Engineer: The site on this FMN-binding protein from Cellvibrionales mixes aromatic rings with positively charged arginines. How does a minibinder cover the rings while satisfying the charges beside them?

The target sequence is MVQSFGEQPPKPTMLWLNGEQREQASKILDRRFGGFRVRYWQQDDRTAWVMDEIGKELPITIGIVVADTGIEKVEILEYRESRGGEVKYPFFTSQFSGARLDEEKSSQKLDTDIDGISGATLSVRAVKKVATLALFFHHQISQPKSDDAQTAQTGH

The starting binder is SIPERTLEEFSDFLERAARDLIYNGASSQAKVRRESRRVLRSLFRKYGLDTSAYYIIRDFLEKAVDNWDDIEKALDYLDEAFDELLKLVN

A model of the two together, with the target as the first chain:
Amino acid sequence: MVQSFGEQPPKPTMLWLNGEQREQASKILDRRFGGFRVRYWQQDDRTAWVMDEIGKELPITIGIVVADTGIEKVEILEYRESRGGEVKYPFFTSQFSGARLDEEKSSQKLDTDIDGISGATLSVRAVKKVATLALFFHHQISQPKSDDAQTAQTGH
Amino acid sequence: SIPERTLEEFSDFLERAARDLIYNGASSQAKVRRESRRVLRSLFRKYGLDTSAYYIIRDFLEKAVDNWDDIEKALDYLDEAFDELLKLVN
Repeated sequence: MVQSFGEQPPKPTMLWLNGEQREQASKILDRRFGGFRVRYWQQDDRTAWVMDEIGKELPITIGIVVADTGIEKVEILEYRESRGGEVKYPFFTSQFSGARLDEEKSSQKLDTDIDGISGATLSVRAVKKVATLALFFHHQISQPKSDDAQTAQTGH
Repeated sequence: SIPERTLEEFSDFLERAARDLIYNGASSQAKVRRESRRVLRSLFRKYGLDTSAYYIIRDFLEKAVDNWDDIEKALDYLDEAFDELLKLVN
């Protein structure tokens, strides 16, 4: 994931989430988010996120690079099941390029239709949820708000 | 920074407390209660936090421990404790 930042990866930073941000993350995931912070890497207008999400039974480790223009890259960093690994291939991952949050759907969905993969529905859903979540987190960083959970505002 | 260190230490404790309540239930209550009070007092003293919020946060932690048998409710109380500290250090 950090390799998409070129020569020397930046040091990771923490995004601390308030209750409203955790509630929105939970809505996007359709489950309790369960954390108070998310680690990310930032360079210029891009952020990188690495998150695990259970597909069928085991976690999928998913890397997302987001720019202000939308998703730049989706990469499956680790896939642990015997079926559904097609989510790793460019015919699926490349569909996310340029996707943004759909503001008319309460920022819970992507603004782009993603064609699924027969026999990999749960893995496709997991990747879509993580991609949506990365966009949401990016928005929390790149457009300053008066919220109390911004890393720039909580770090000294 | 002091706000970052405060959040880091408290969230680390909350994550441990959540695991203890989830996996050990009733047998973890006394341990989690003792640790919560020790951690909270230490953070408020160490980082000079406004003591007006101390009892509010402590009350949420006590409610989390008391509700070990309803894990979603217990986790909600841990979340509320975090949110109060987050407001305090911003």

Analyst: Binder helix 1 lies against the target's W16, F36 and R37. Helix 4 shares those rings and offers acidic side chains to the target's R32 and R22. All structures and binding outcomes here are computational estimates, and none has been measured.

Engineer: What does L7T do? This helix 1 leucine rests against the target's W16.

Analyst: Predicted affinity is far lower, and no reliable binding pose emerges. Threonine is shorter, more polar and less suited to a helix, so it probably covers the indole ring poorly.

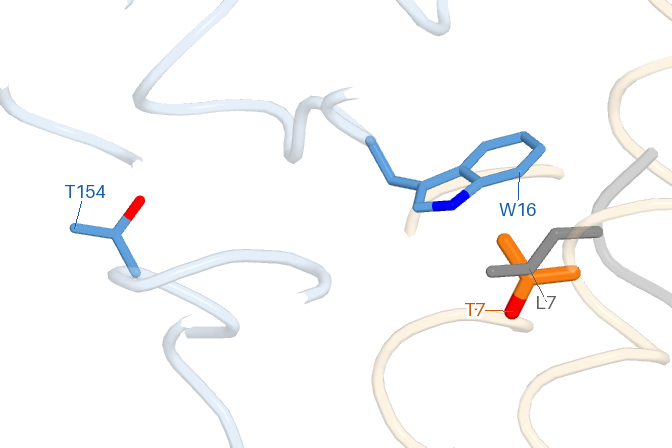
L7T near target W16 and T154, with the old side chain gray, the new one orange and target residues blue. Throughout, dashed lines are the polar contacts of just the one model drawn; only those that persist from model to model count as bonds in the text.

Engineer: And E15R, where the helix 1 glutamate only grazes the target's F36?

Analyst: The calculation strongly disfavors it. The binder sits differently, with its R15 against target W16. A positive charge may be unwelcome so near the target's R37.

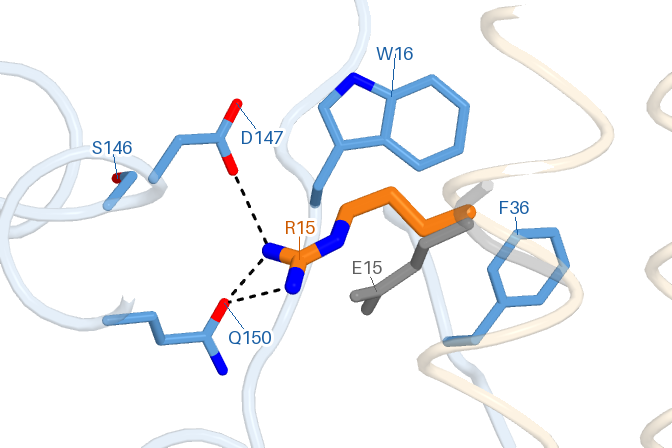
E15R with target W16, F36, S146, D147 and Q150, the old binder overlaid on the new pose.

Engineer: On helix 4, D83 forms a salt bridge with target R22 and hydrogen-bonds to the backbone of target G19. What about D83N?

Analyst: It is inferior by the score. Asparagine hydrogen-bonds to both partners but is neutral, which suggests that the charge pairing itself matters.

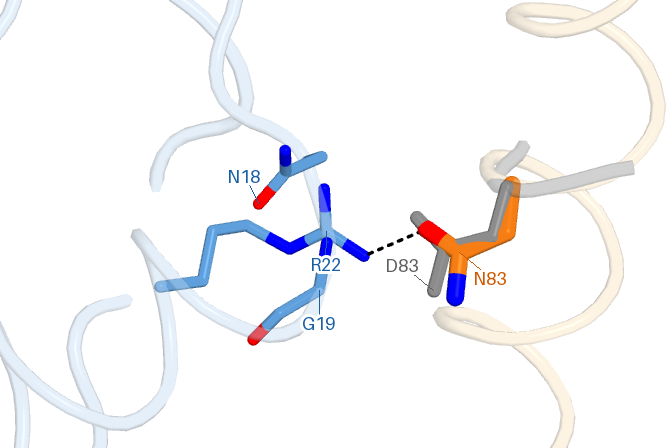
D83N with target N18, G19 and R22.

Engineer: How does I22K fare? This helix 1 isoleucine has no lasting contact with the target.

Analyst: Predicted affinity is higher, and this variant becomes the working design. The lysine makes no steady contact either, so the interface doesn't explain the gain.

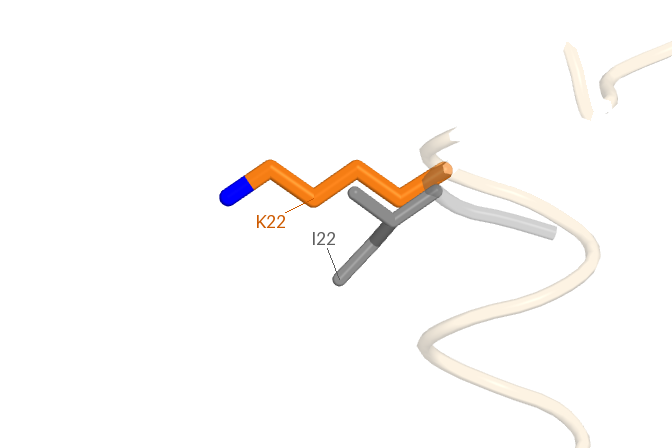
I22K, with no target residue close enough to draw.

Engineer: L75 on helix 4 leans on target R32 and hydrogen-bonds to it through the binder's backbone. What happens with L75Q?

Analyst: The calculation disfavors it. Glutamine still lies against R32, but the backbone hydrogen bond disappears, perhaps because the arginine settles differently beside a polar neighbor.

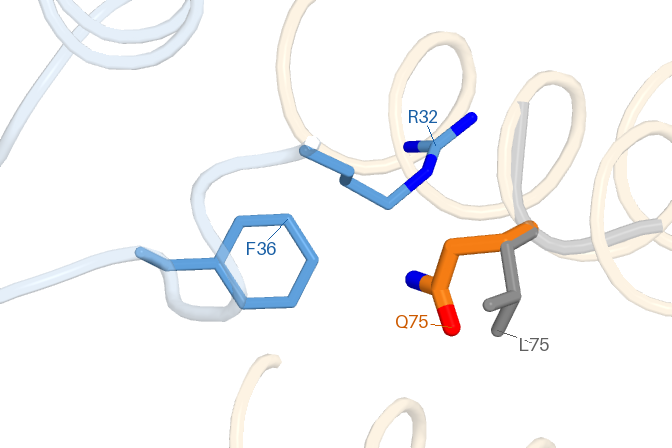
L75Q with target R32 and F36, the old binder overlaid on the new pose.

Engineer: Take E4D+K73A+L75Q+L88D. Besides L75 at target R32, it changes E4 on helix 1, which touches and hydrogen-bonds to target W16, and two helix 4 residues outside the interface.

Analyst: Predicted affinity is much lower. Binder D4 keeps the hydrogen bond without the packing, Q75 hardly reaches R32, and A73 and D88 stay out of contact. The binder's S11 also leaves W16, and its E72 loses a salt bridge to R32. Both helices seem to loosen, though no single mutation can be blamed.

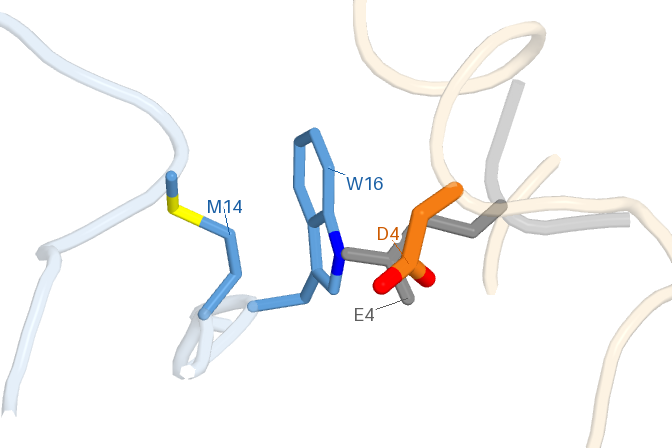
E4D with target M14 and W16.

Engineer: What of L7Y+L75M+F82L+L86Y? In the target, L7 touches W16, L75 touches R32, F82 spans W16 and F36, and L86 meets N18.

Analyst: It is far inferior by the score, with no dependable pose. All the replacements can make hydrophobic contacts, so the trouble may be their shapes, but their effects can't be separated.

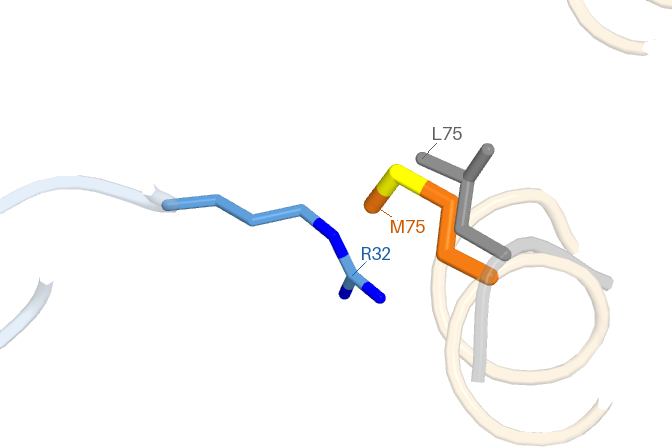
L75M with target R32, the variant overlaid on the earlier design's pose.

Engineer: E8 on helix 1 also lies against target W16. Does E8A matter?

Analyst: Predicted affinity is essentially unchanged, and the working design stays. Alanine still touches the ring, so the part of the side chain nearest the backbone apparently suffices.

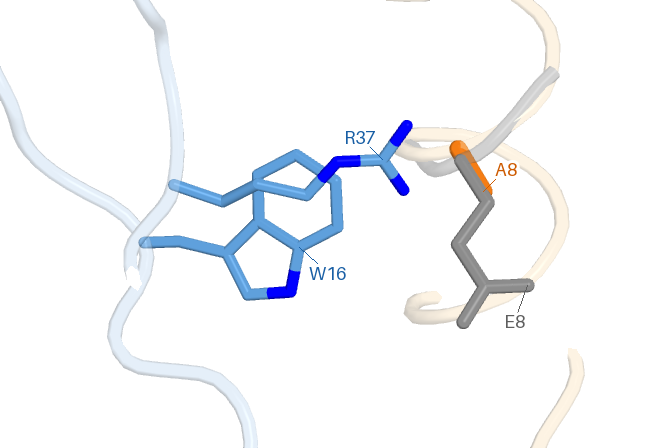
E8A with target W16 and R37.

Engineer: And E4D+E8A+L14T+D76E? E4 and E8 contact target W16, L14 rests on target F36, and D76 pairs with target R32.

Analyst: This variant is disfavored by the calculation. Binder D4 retains only its hydrogen bond, A8 still touches W16, T14 just brushes F36, and E76 loses R32. Elsewhere on the binder, S11 leaves F36, while E72's salt bridge and L75's backbone bond to R32 vanish. Since E8A alone is neutral, the other mutations are likelier causes.

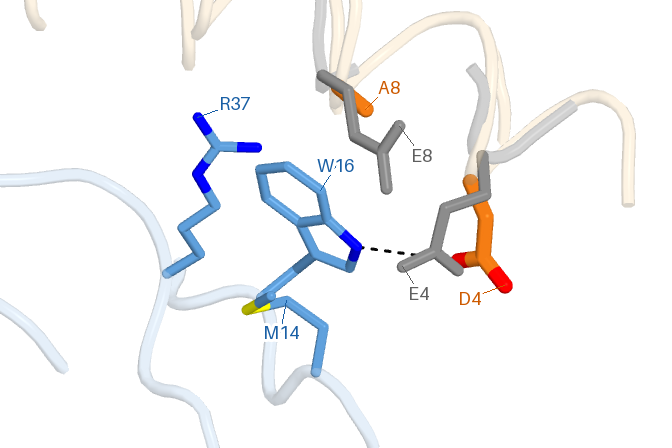
E4D and E8A with target M14, W16 and R37.

Engineer: What if that glutamate beside target W16 is shortened instead, with E8D?

Analyst: Predicted affinity is lower. Yet D8 keeps touching W16 and gains a salt bridge to target R37, which also picks up a hydrogen bond from binder S11 and a salt bridge from binder E15. These contacts don't explain the loss. Aspartate's weaker helix preference might, especially as alanine is tolerated.

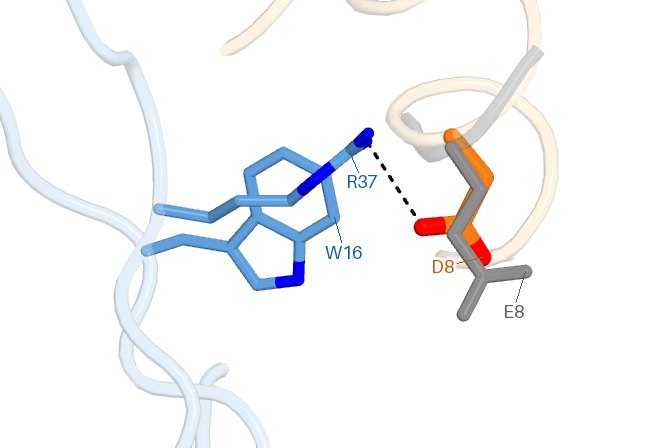
E8D with target W16 and R37.

Engineer: Consider D12A+L75Q+F82M+L86D. D12 on helix 1 pairs with target R37, while the helix 4 residues contact the target's R32, both rings and N18.

Analyst: The calculation heavily disfavors it and finds no trustworthy pose. Removing an acid, an aromatic ring and two leucines together plausibly strips too much support, with each one's share unknown.

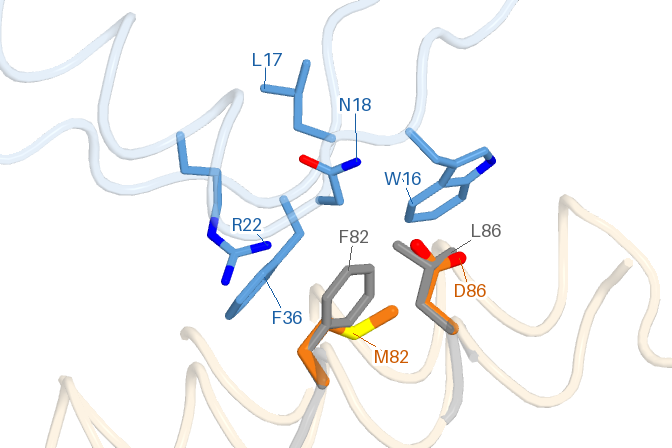
F82M and L86D with target W16, L17, N18, R22 and F36, the variant overlaid on the earlier design's pose.

Engineer: How about L86S alone, where the leucine lies against target N18?

Analyst: By the score it is inferior. Serine makes no lasting contact, suggesting that this end of helix 4 needs enough bulk to reach the target's loop.

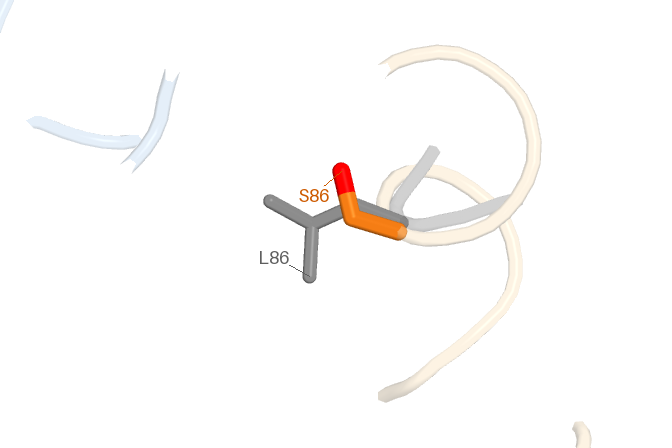
L86S, the old binder overlaid on the new pose, with no target residue close enough to draw.

Engineer: Back at the leucine beside target R32, what does L75W give?

Analyst: Lower predicted affinity. Tryptophan reaches target R32, G34 and F36. Binder E15 now packs against F36, and the backbones of binder E72 and D79 hydrogen-bond to target R32 and R22, respectively. As with glutamine, though, position 75 loses its own backbone bond, so the broader contact may come with a poorer fit.

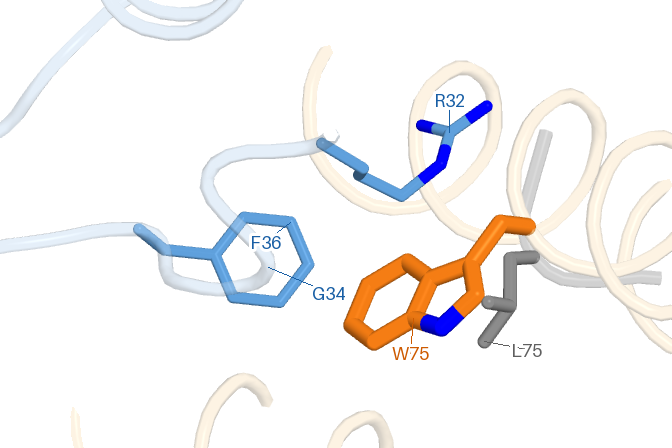
L75W with target R32, G34 and F36.

Engineer: What about E4V+L7Y+E8W+L14W on helix 1? The first three positions contact target W16, and L14 contacts target F36.

Analyst: Predicted affinity falls sharply, and the binder has no well-defined placement. Large aromatics may crowd the target's rings, and valine can't supply E4's hydrogen bond, but neither effect is isolated.

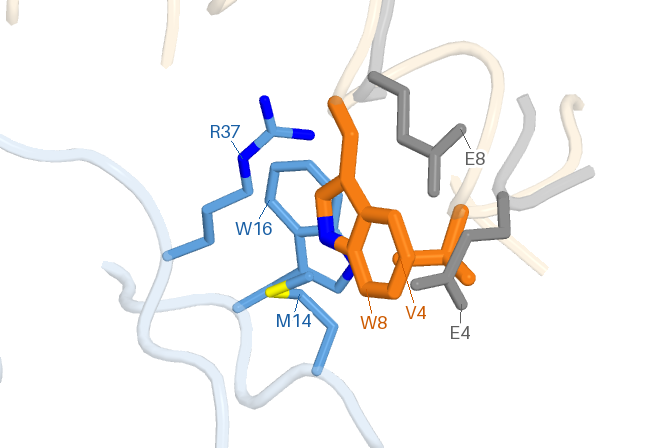
E8W and E4V with target M14, W16 and R37, the variant overlaid on the earlier design's pose.

Engineer: And S11A+A18K+A30G+L75Q? S11 touches target W16 and F36, and L75 touches target R32. A18 on helix 1 and A30 on helix 2 have no steady target contact.

Analyst: It is superior by the score and becomes the working design. Binder A11 touches both rings, while K18 lies along F36 and hydrogen-bonds to the backbone of target G34. Binder E15 gains a salt bridge to target R37, Q75 stays against R32, and G30 remains out of contact. Alanine suits a nonpolar patch, and lysine offers both a hydrocarbon stem and a hydrogen-bond donor. These may offset L75Q, which is disfavored alone, but the credit belongs to the combination.

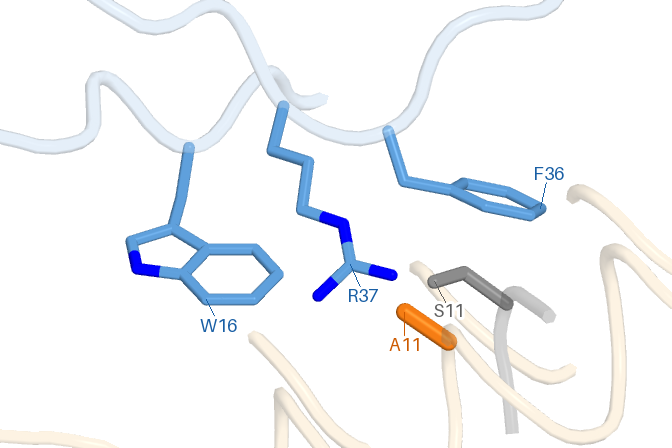
S11A with target W16, F36 and R37.

Engineer: What does Q29R do, at a helix 2 position that doesn't engage the target?

Analyst: The calculation is indifferent, so the mutation isn't kept. Arginine finds no steady partner either, which probably explains the tie.

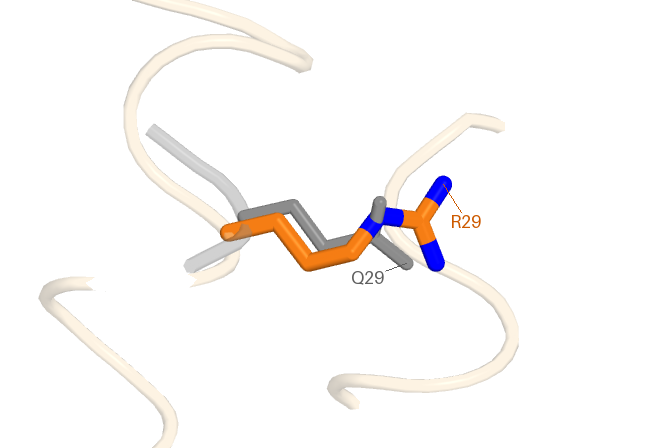
Q29R, with no target residue close enough to draw.

Engineer: How does E72R+Q75S+D76P+L78K fare on helix 4? E72 and D76 form salt bridges with target R32, Q75 rests against it, and L78 has no steady target contact.

Analyst: It is strongly disfavored by the calculation, with no credible pose. Losing those acids and adding positive charge could repel R32, while proline could distort the helix. The causes can't be told apart.

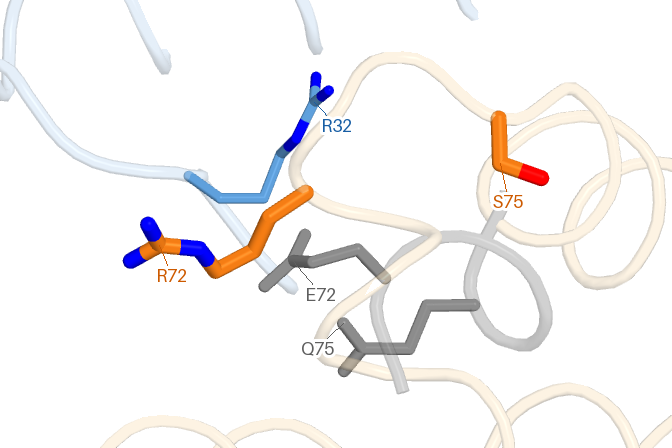
E72R and Q75S with target R32.

Engineer: Which design comes out best overall?

Analyst: The one carrying S11A+A18K+I22K+A30G+L75Q. Its predicted affinity is far higher than the starting binder's, and its interface is modelled with confidence.

Its sequence is SIPERTLEEFADFLERAKRDLKYNGASSQGKVRRESRRVLRSLFRKYGLDTSAYYIIRDFLEKAVDNWDDIEKAQDYLDEAFDELLKLVN

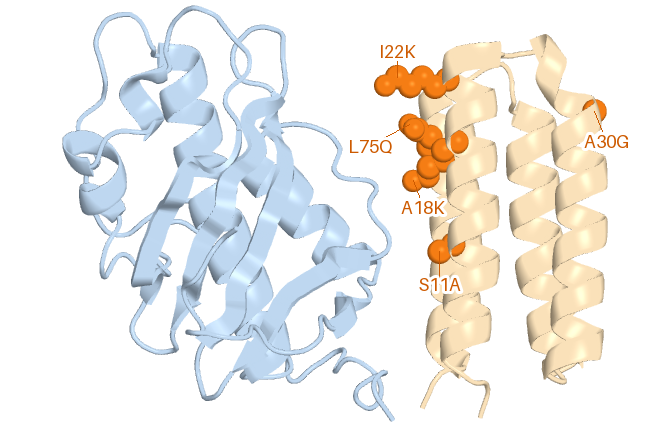
The final complex, with the target pale blue, the binder pale orange and side chains that differ from the start as orange spheres.

Engineer: So what does this target want from a binder?

Analyst: The predictions favor close nonpolar cover of its W16 and F36. Binder L7, A11, L14 and F82 provide that, with E4 hydrogen-bonding to W16 and K18 reaching the backbone of target G34. Binder position 8 accepts glutamate or alanine, and position 86 does better with leucine than serine against target N18.

Around the rings, they favor acids facing the target's arginines: binder D12 and E15 at R37, E72, D76 and D79 at R32, and D83 at R22. Single mutations support L7, E15, D83 and L86, while the other assignments rest on contacts and combined changes.

They disfavor threonine at binder position 7, aspartate at 8, arginine at 15 and neutral asparagine at 83, as well as combinations that load helix 1 with aromatics or strip the acids from around target R32. At binder position 75, leucine is preferred to glutamine or tryptophan as single changes, although the best design carries glutamine. Extra contacts alone don't ensure higher predicted affinity.